The target was a DNA-binding response regulator from Puia, possibly a single domain of it, and the binder was a 63-residue minibinder.

Target sequence: MSIQPPTHILVIDEIPLIAVGLHETFRFIDPAIRVEHTENVFTALSAKSFEAVDWQLIILGSTEENTPGSLLLPAAELKAKFPGSHLMIYTGTYDPHIIEKMKETGIDAYVHKAEPVDEIRKAYQYIMAGEPYISGIFHTLFFDYRYGVKR

Starting binder: MKLKDLSPKERKAFVKKAQGFGSGAYKYYKELKALGFSKKEIKKALSELAKEFEALAKEERSQ

Predicted complex (target, then binder):
Amino acid sequence: MSIQPPTHILVIDEIPLIAVGLHETFRFIDPAIRVEHTENVFTALSAKSFEAVDWQLIILGSTEENTPGSLLLPAAELKAKFPGSHLMIYTGTYDPHIIEKMKETGIDAYVHKAEPVDEIRKAYQYIMAGEPYISGIFHTLFFDYRYGVKR
Amino acid sequence: MKLKDLSPKERKAFVKKAQGFGSGAYKYYKELKALGFSKKEIKKALSELAKEFEALAKEERSQ
Repeated sequence: MSIQPPTHILVIDEIPLIAVGLHETFRFIDPAIRVEHTENVFTALSAKSFEAVDWQLIILGSTEENTPGSLLLPAAELKAKFPGSHLMIYTGTYDPHIIEKMKETGIDAYVHKAEPVDEIRKAYQYIMAGEPYISGIFHTLFFDYRYGVKR
Repeated sequence: MKLKDLSPKERKAFVKKAQGFGSGAYKYYKELKALGFSKKEIKKALSELAKEFEALAKEERSQ
């Protein structure tokens, strides 16, 4: 037996109730998981209390995006600040630039907020096994975009 | 959905449902948006719910 440090997850989302729901989801996966929350990326990058934590996973959440590709810069900044952390994009909108740039940017998972809670559990399992995860909604939309099936 | 129209029991049950489902808050956000509430109004309402849930969870842990 070994004493392992707890898994620390940072949730970045402007809506605190989303972080509360994610915290409860991770408690069902593993009650030893520690979840912290902040409302914006600037605080995540600048607050000294977050610098001291070895995050295993950072969840960058957004409910509405106005500009295609707008999450790529904050994602890259988070990976530069926390290079050992996995990164999940958790959003209510579709952006094919995320899919196209995931590997280059260091994004490990791209999950839609409308998906059932089980998608978070699956994404977490894929990430911890070293595999990328994209939720089914985004797979379908990307295929349609790439091959012109849907205008 | 109107939060002011919920009984205390209904509010408690709603908070527990949001606690149990990671996407429940997103669904609620969309419902309020469709009813015409501004982003600021919705964030305030969901922040108040988050505070209520945290208080209830703390009470449960103290048992």

The target site combined hydrophobic residues, including I15, L17, I18 and V20, with charged ones such as E14, E24 and R27, and a loop around A114. All structures and binding effects described here came from predictions, not measurements.

## Variant 1: G22P and A57I

Carrying G22P and A57I, the binder was predicted to attach more firmly, and this became the baseline. The starting design could not be placed reliably on the target. Now P22, in binder helix 1, lay against target G21, L22 and Y90, while I57, in helix 2, met target E24. Both added nonpolar surface, which probably helped, though their contributions were not separated.

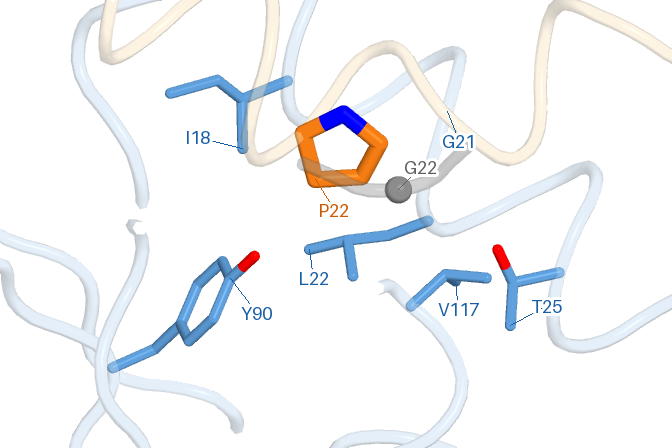
G22P, old side chain in gray and new in orange, with target I18, G21, L22, T25, Y90 and V117 in blue. Dashes in these pictures mark polar contacts in a single prediction; some don't hold up in repeat predictions, and the text doesn't count them.

## Variant 2: Q19L and Y26W

Predicted binding with Q19L and Y26W held, and the baseline stayed. In helix 1, leucine gave up Q19's hydrogen bond to target R121 and its contacts with F28 and V117. Tryptophan covered the same target loop residues as tyrosine, so the bigger ring found no new partners.

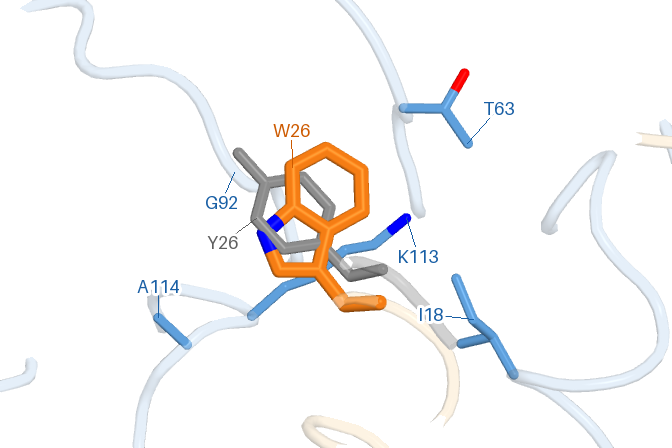
Y26W with target I18, T63, G92, K113 and A114.

## Variant 3: K27F

Take K27F next: it left modelled binding about the same and was not kept. Either side chain rested on target A114, and contacts elsewhere along helix 1 were traded without evident benefit.

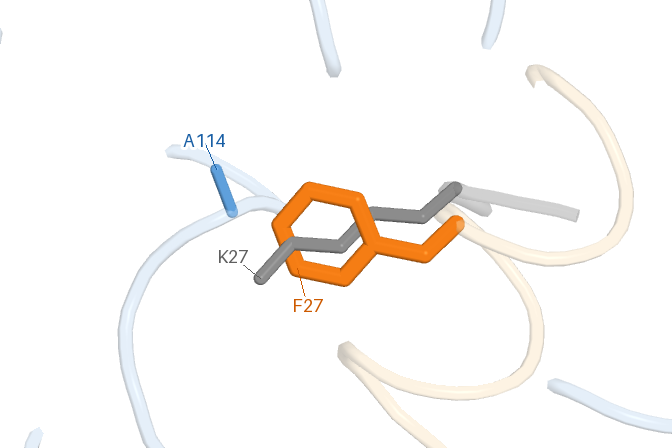
K27F with target A114.

## Variant 4: R61A

For R61A, binding was expected to hold, and the baseline stood. In helix 2, R61 had formed a salt bridge with target E24 while lying against the positively charged target R27. Alanine removed an attraction and a repulsion, which may have cancelled.

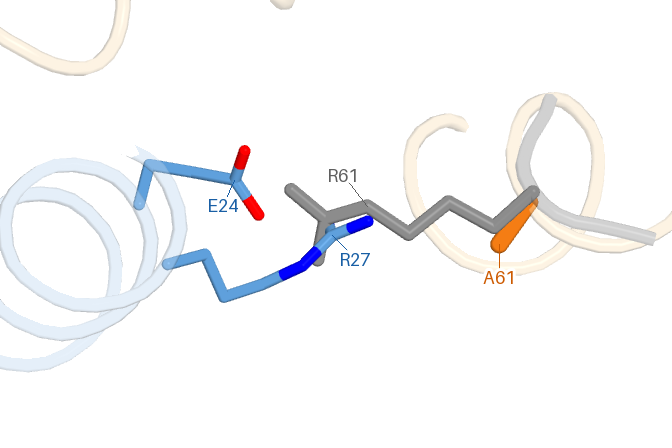
R61A with target E24 and R27.

## Variant 5: F53Y

As a result of F53Y, predicted affinity was gained, giving a new baseline. In helix 2, phenylalanine had grazed target V20, and tyrosine only brushed L17 and V20. Elsewhere, binder A25 reached target I18 and binder Q19 lost its hydrogen bond. These contacts did not clearly explain the gain.

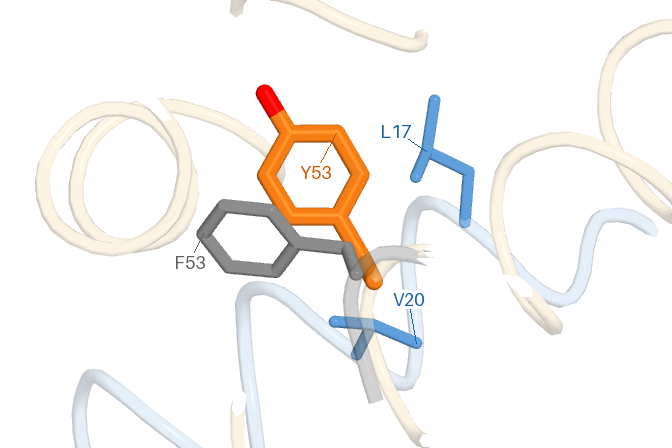
F53Y with target L17 and V20.

## Variant 6: K43Q and R61Y

The computed outcome of K43Q and R61Y was a loss of binding, and both were dropped. In helix 2, K43 had lain against target E14 and I15, and R61 had paired with target E24. Removing two positive charges near acidic residues may have hurt, but no reliable complex emerged to inspect.

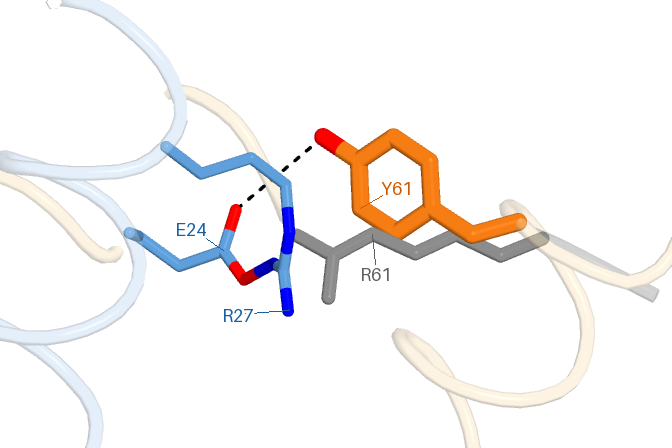
R61Y with target E24 and R27.

## Variant 7: L46A and R61A

With L46A and R61A, the binder was predicted to attach far less firmly, so the baseline stayed. Its placement became uncertain. L46, in helix 2, had covered target I15 and L17. Since R61A alone had been tolerated on an earlier baseline, losing that hydrophobic cover was the likelier cause.

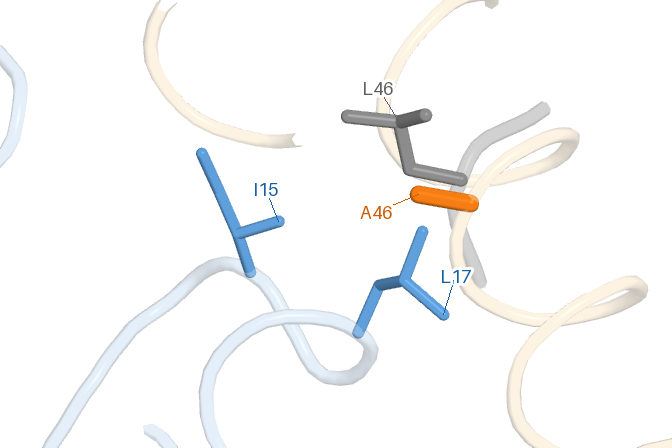
L46A with target I15 and L17.

## Variant 8: L49F and E54P

Modelled binding with L49F and E54P worsened sharply, and neither was kept. L49 had touched target L17 and E54 target V20, but the variant had no dependable bound structure. Proline may have disrupted helix 2, or phenylalanine may have crowded the interface.

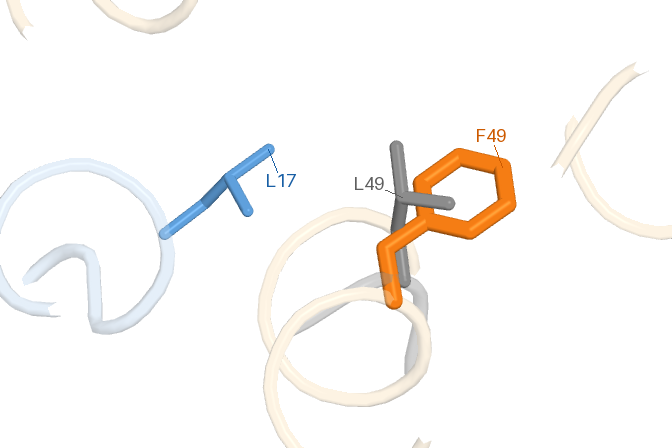
L49F with target L17.

## Variant 9: K33A and K43A

Consider K33A with K43A: the pair hurt predicted binding badly and was discarded. K33, in helix 1, had formed a salt bridge with target E64, and K43 had sat against target E14 and I15. Without them the binder found no convincing position, again suggesting that positive charge suited these acidic loops.

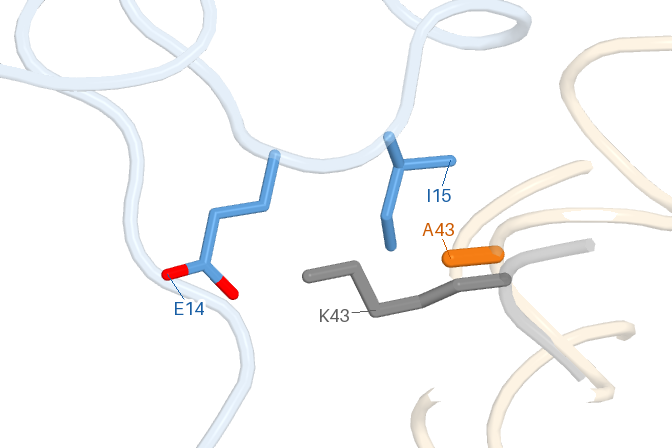
K43A with target E14 and I15.

## Variant 10: L46Q

For L46Q, binding was expected to fall, and leucine stayed. Glutamine still reached target L17 but exchanged I15 for P16. A polar amide probably suited this nonpolar patch poorly, consistent with the loss in the variant containing L46A.

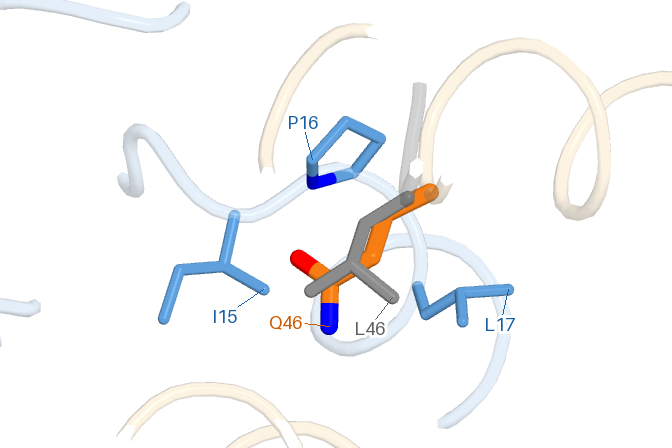
L46Q with target I15, P16 and L17.

## Variant 11: Q19M and E54D

With Q19M and E54D, computed affinity was lost, and the baseline stood. Q19 had skimmed target T25, F28 and V117, whereas methionine made no lasting contact. The shorter aspartate largely withdrew from target V20, and it is also less favorable in helices than glutamate. Either mutation could have been responsible.

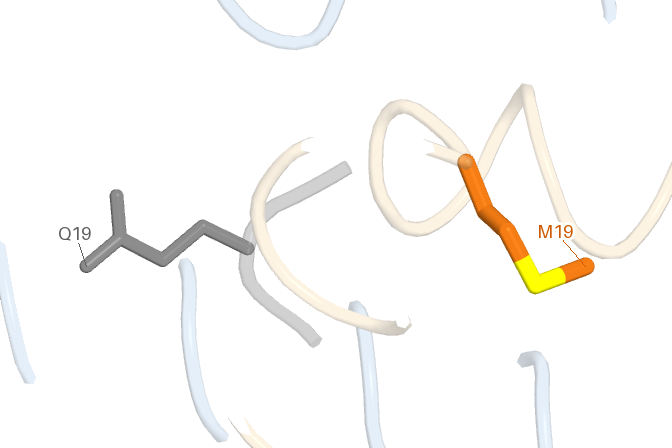
Q19M, with the old binder laid onto the new pose and no target residue near enough to draw.

## Variant 12: K39A

The predicted outcome of K39A was no real change in binding, and it was not adopted. Helix 2 lost a salt bridge to target E14, and alanine only grazed target E64. Apparently not every charge pair mattered, perhaps because water competes well for such groups.

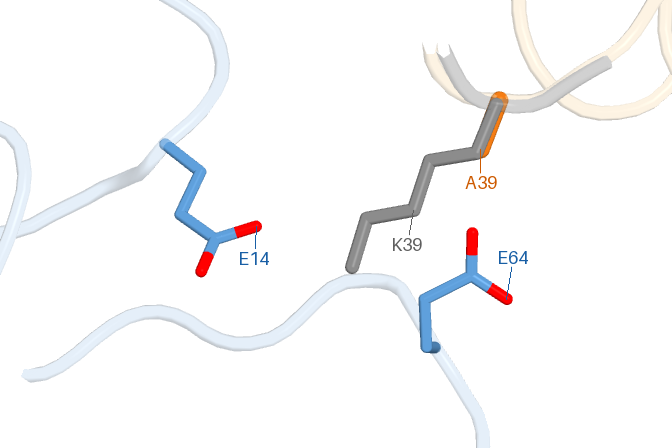
K39A with target E14 and E64.

## Variant 13: S23Q and K27F

Carrying S23Q and K27F, the binder was modelled as attaching more firmly, and both entered the baseline. In helix 1, S23 had simply rested on target A114. The longer glutamine hydrogen-bonded to that residue's backbone and also reached target E115, while F27 kept its position's contact with A114. Because K27F alone had been neutral earlier, S23Q probably drove the gain, though the two may have cooperated.

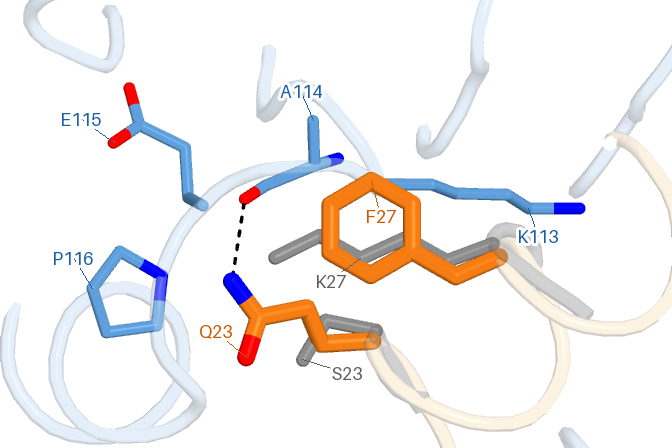
S23Q and K27F with target K113, A114, E115 and P116.

## Variant 14: A18V and G20N

Predicted binding with A18V and G20N improved, and both were carried forward. Valine kept A18's contact with target E24 and added target V20. Asparagine lightly touched target V117, where glycine had had no steady partner. Binder V15 and Q19 also settled against target E24 as binder I57 eased away. Better packing or a steadier helix 1 without glycine could have explained the gain.

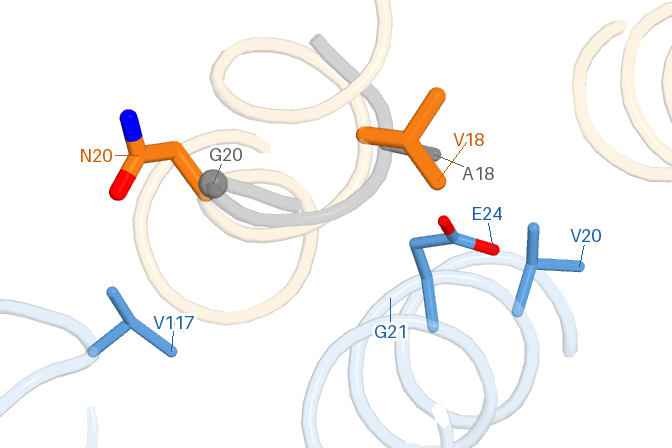
A18V and G20N with target V20, G21, E24 and V117.

## Variant 15: E48D and I57K

Then came E48D with I57K, which greatly hurt modelled binding and was rejected. Binder position 48, in helix 2, had no persistent target contact either way. I57 had brushed target V20 and E24, whereas lysine put positive charge near target R27, and binder V15 and V18 lost their contacts. Repulsion was one plausible contributor.

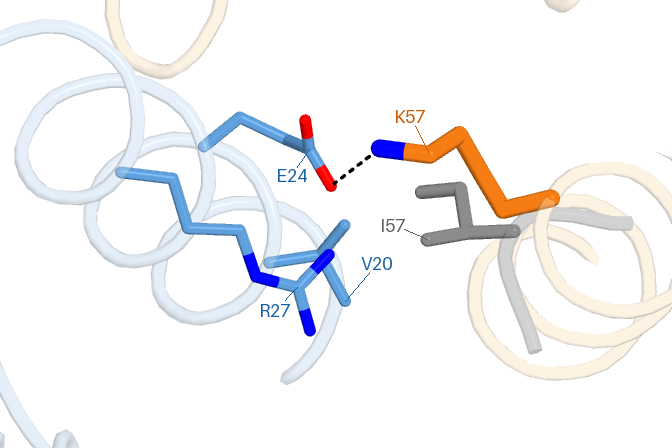
I57K with target V20, E24 and R27.

## Variant 16: A55E and I57K

For A55E with I57K, binding was expected to fall steeply, and the baseline remained. Binder position 55 stayed off the interface, and K57 only grazed target E24, this time without the like-charge encounter. Binder V15 and V18 again lost contacts. The shared I57K was the main suspect, perhaps through disturbed packing more than repulsion, though it was never tried alone.

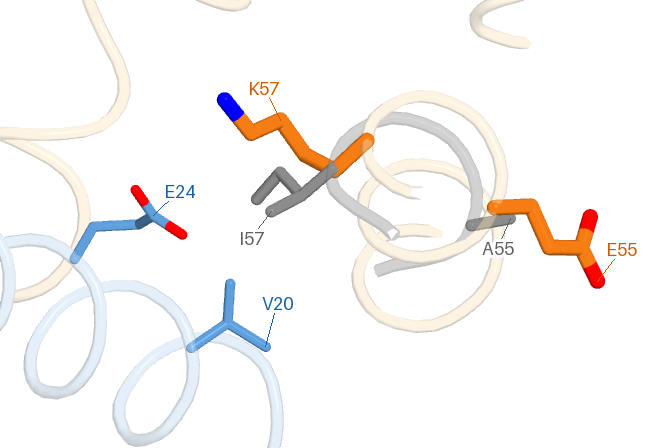
I57K and A55E with target V20 and E24.

## The final design

Variant 14 was the best overall, with a confidently modelled interface and far better predicted binding than the start. It carried A18V, G20N, G22P, S23Q, K27F, F53Y and A57I.

Final binder: MKLKDLSPKERKAFVKKVQNFPQGAYFYYKELKALGFSKKEIKKALSELAKEYEALIKEERSQ

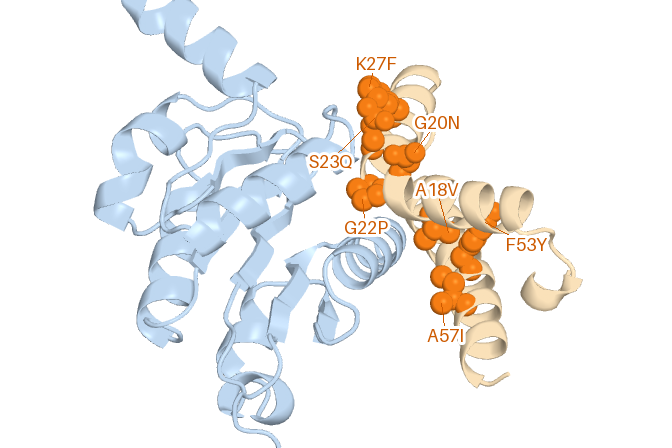
The final complex, target in pale blue and binder in pale orange, with side chains that differ from the start as orange spheres.

The predictions favored nonpolar cover for the target stretch from I15 to L22, supplied by binder V18, F21, P22, A25, L46, L49 and A50, with the most direct evidence for leucine at 46. Around that core they favored side chains able to hydrogen-bond to the target's loops: binder Q23 to the backbone of target A114, Y26 to that of G92, and Y29 to E64, although Y29 was never varied.

They also favored tyrosine at binder position 53 and, from paired mutations only, isoleucine at 57, glutamate at 54 and lysines at 33 and 43. Binder K39 and R61 each seemed dispensable alone. The changes to avoid, by these predictions, were a polar residue at 46 and probably a small one there, lysine at 57, proline or aspartate at 54, and removing the lysines at 33 and 43 together.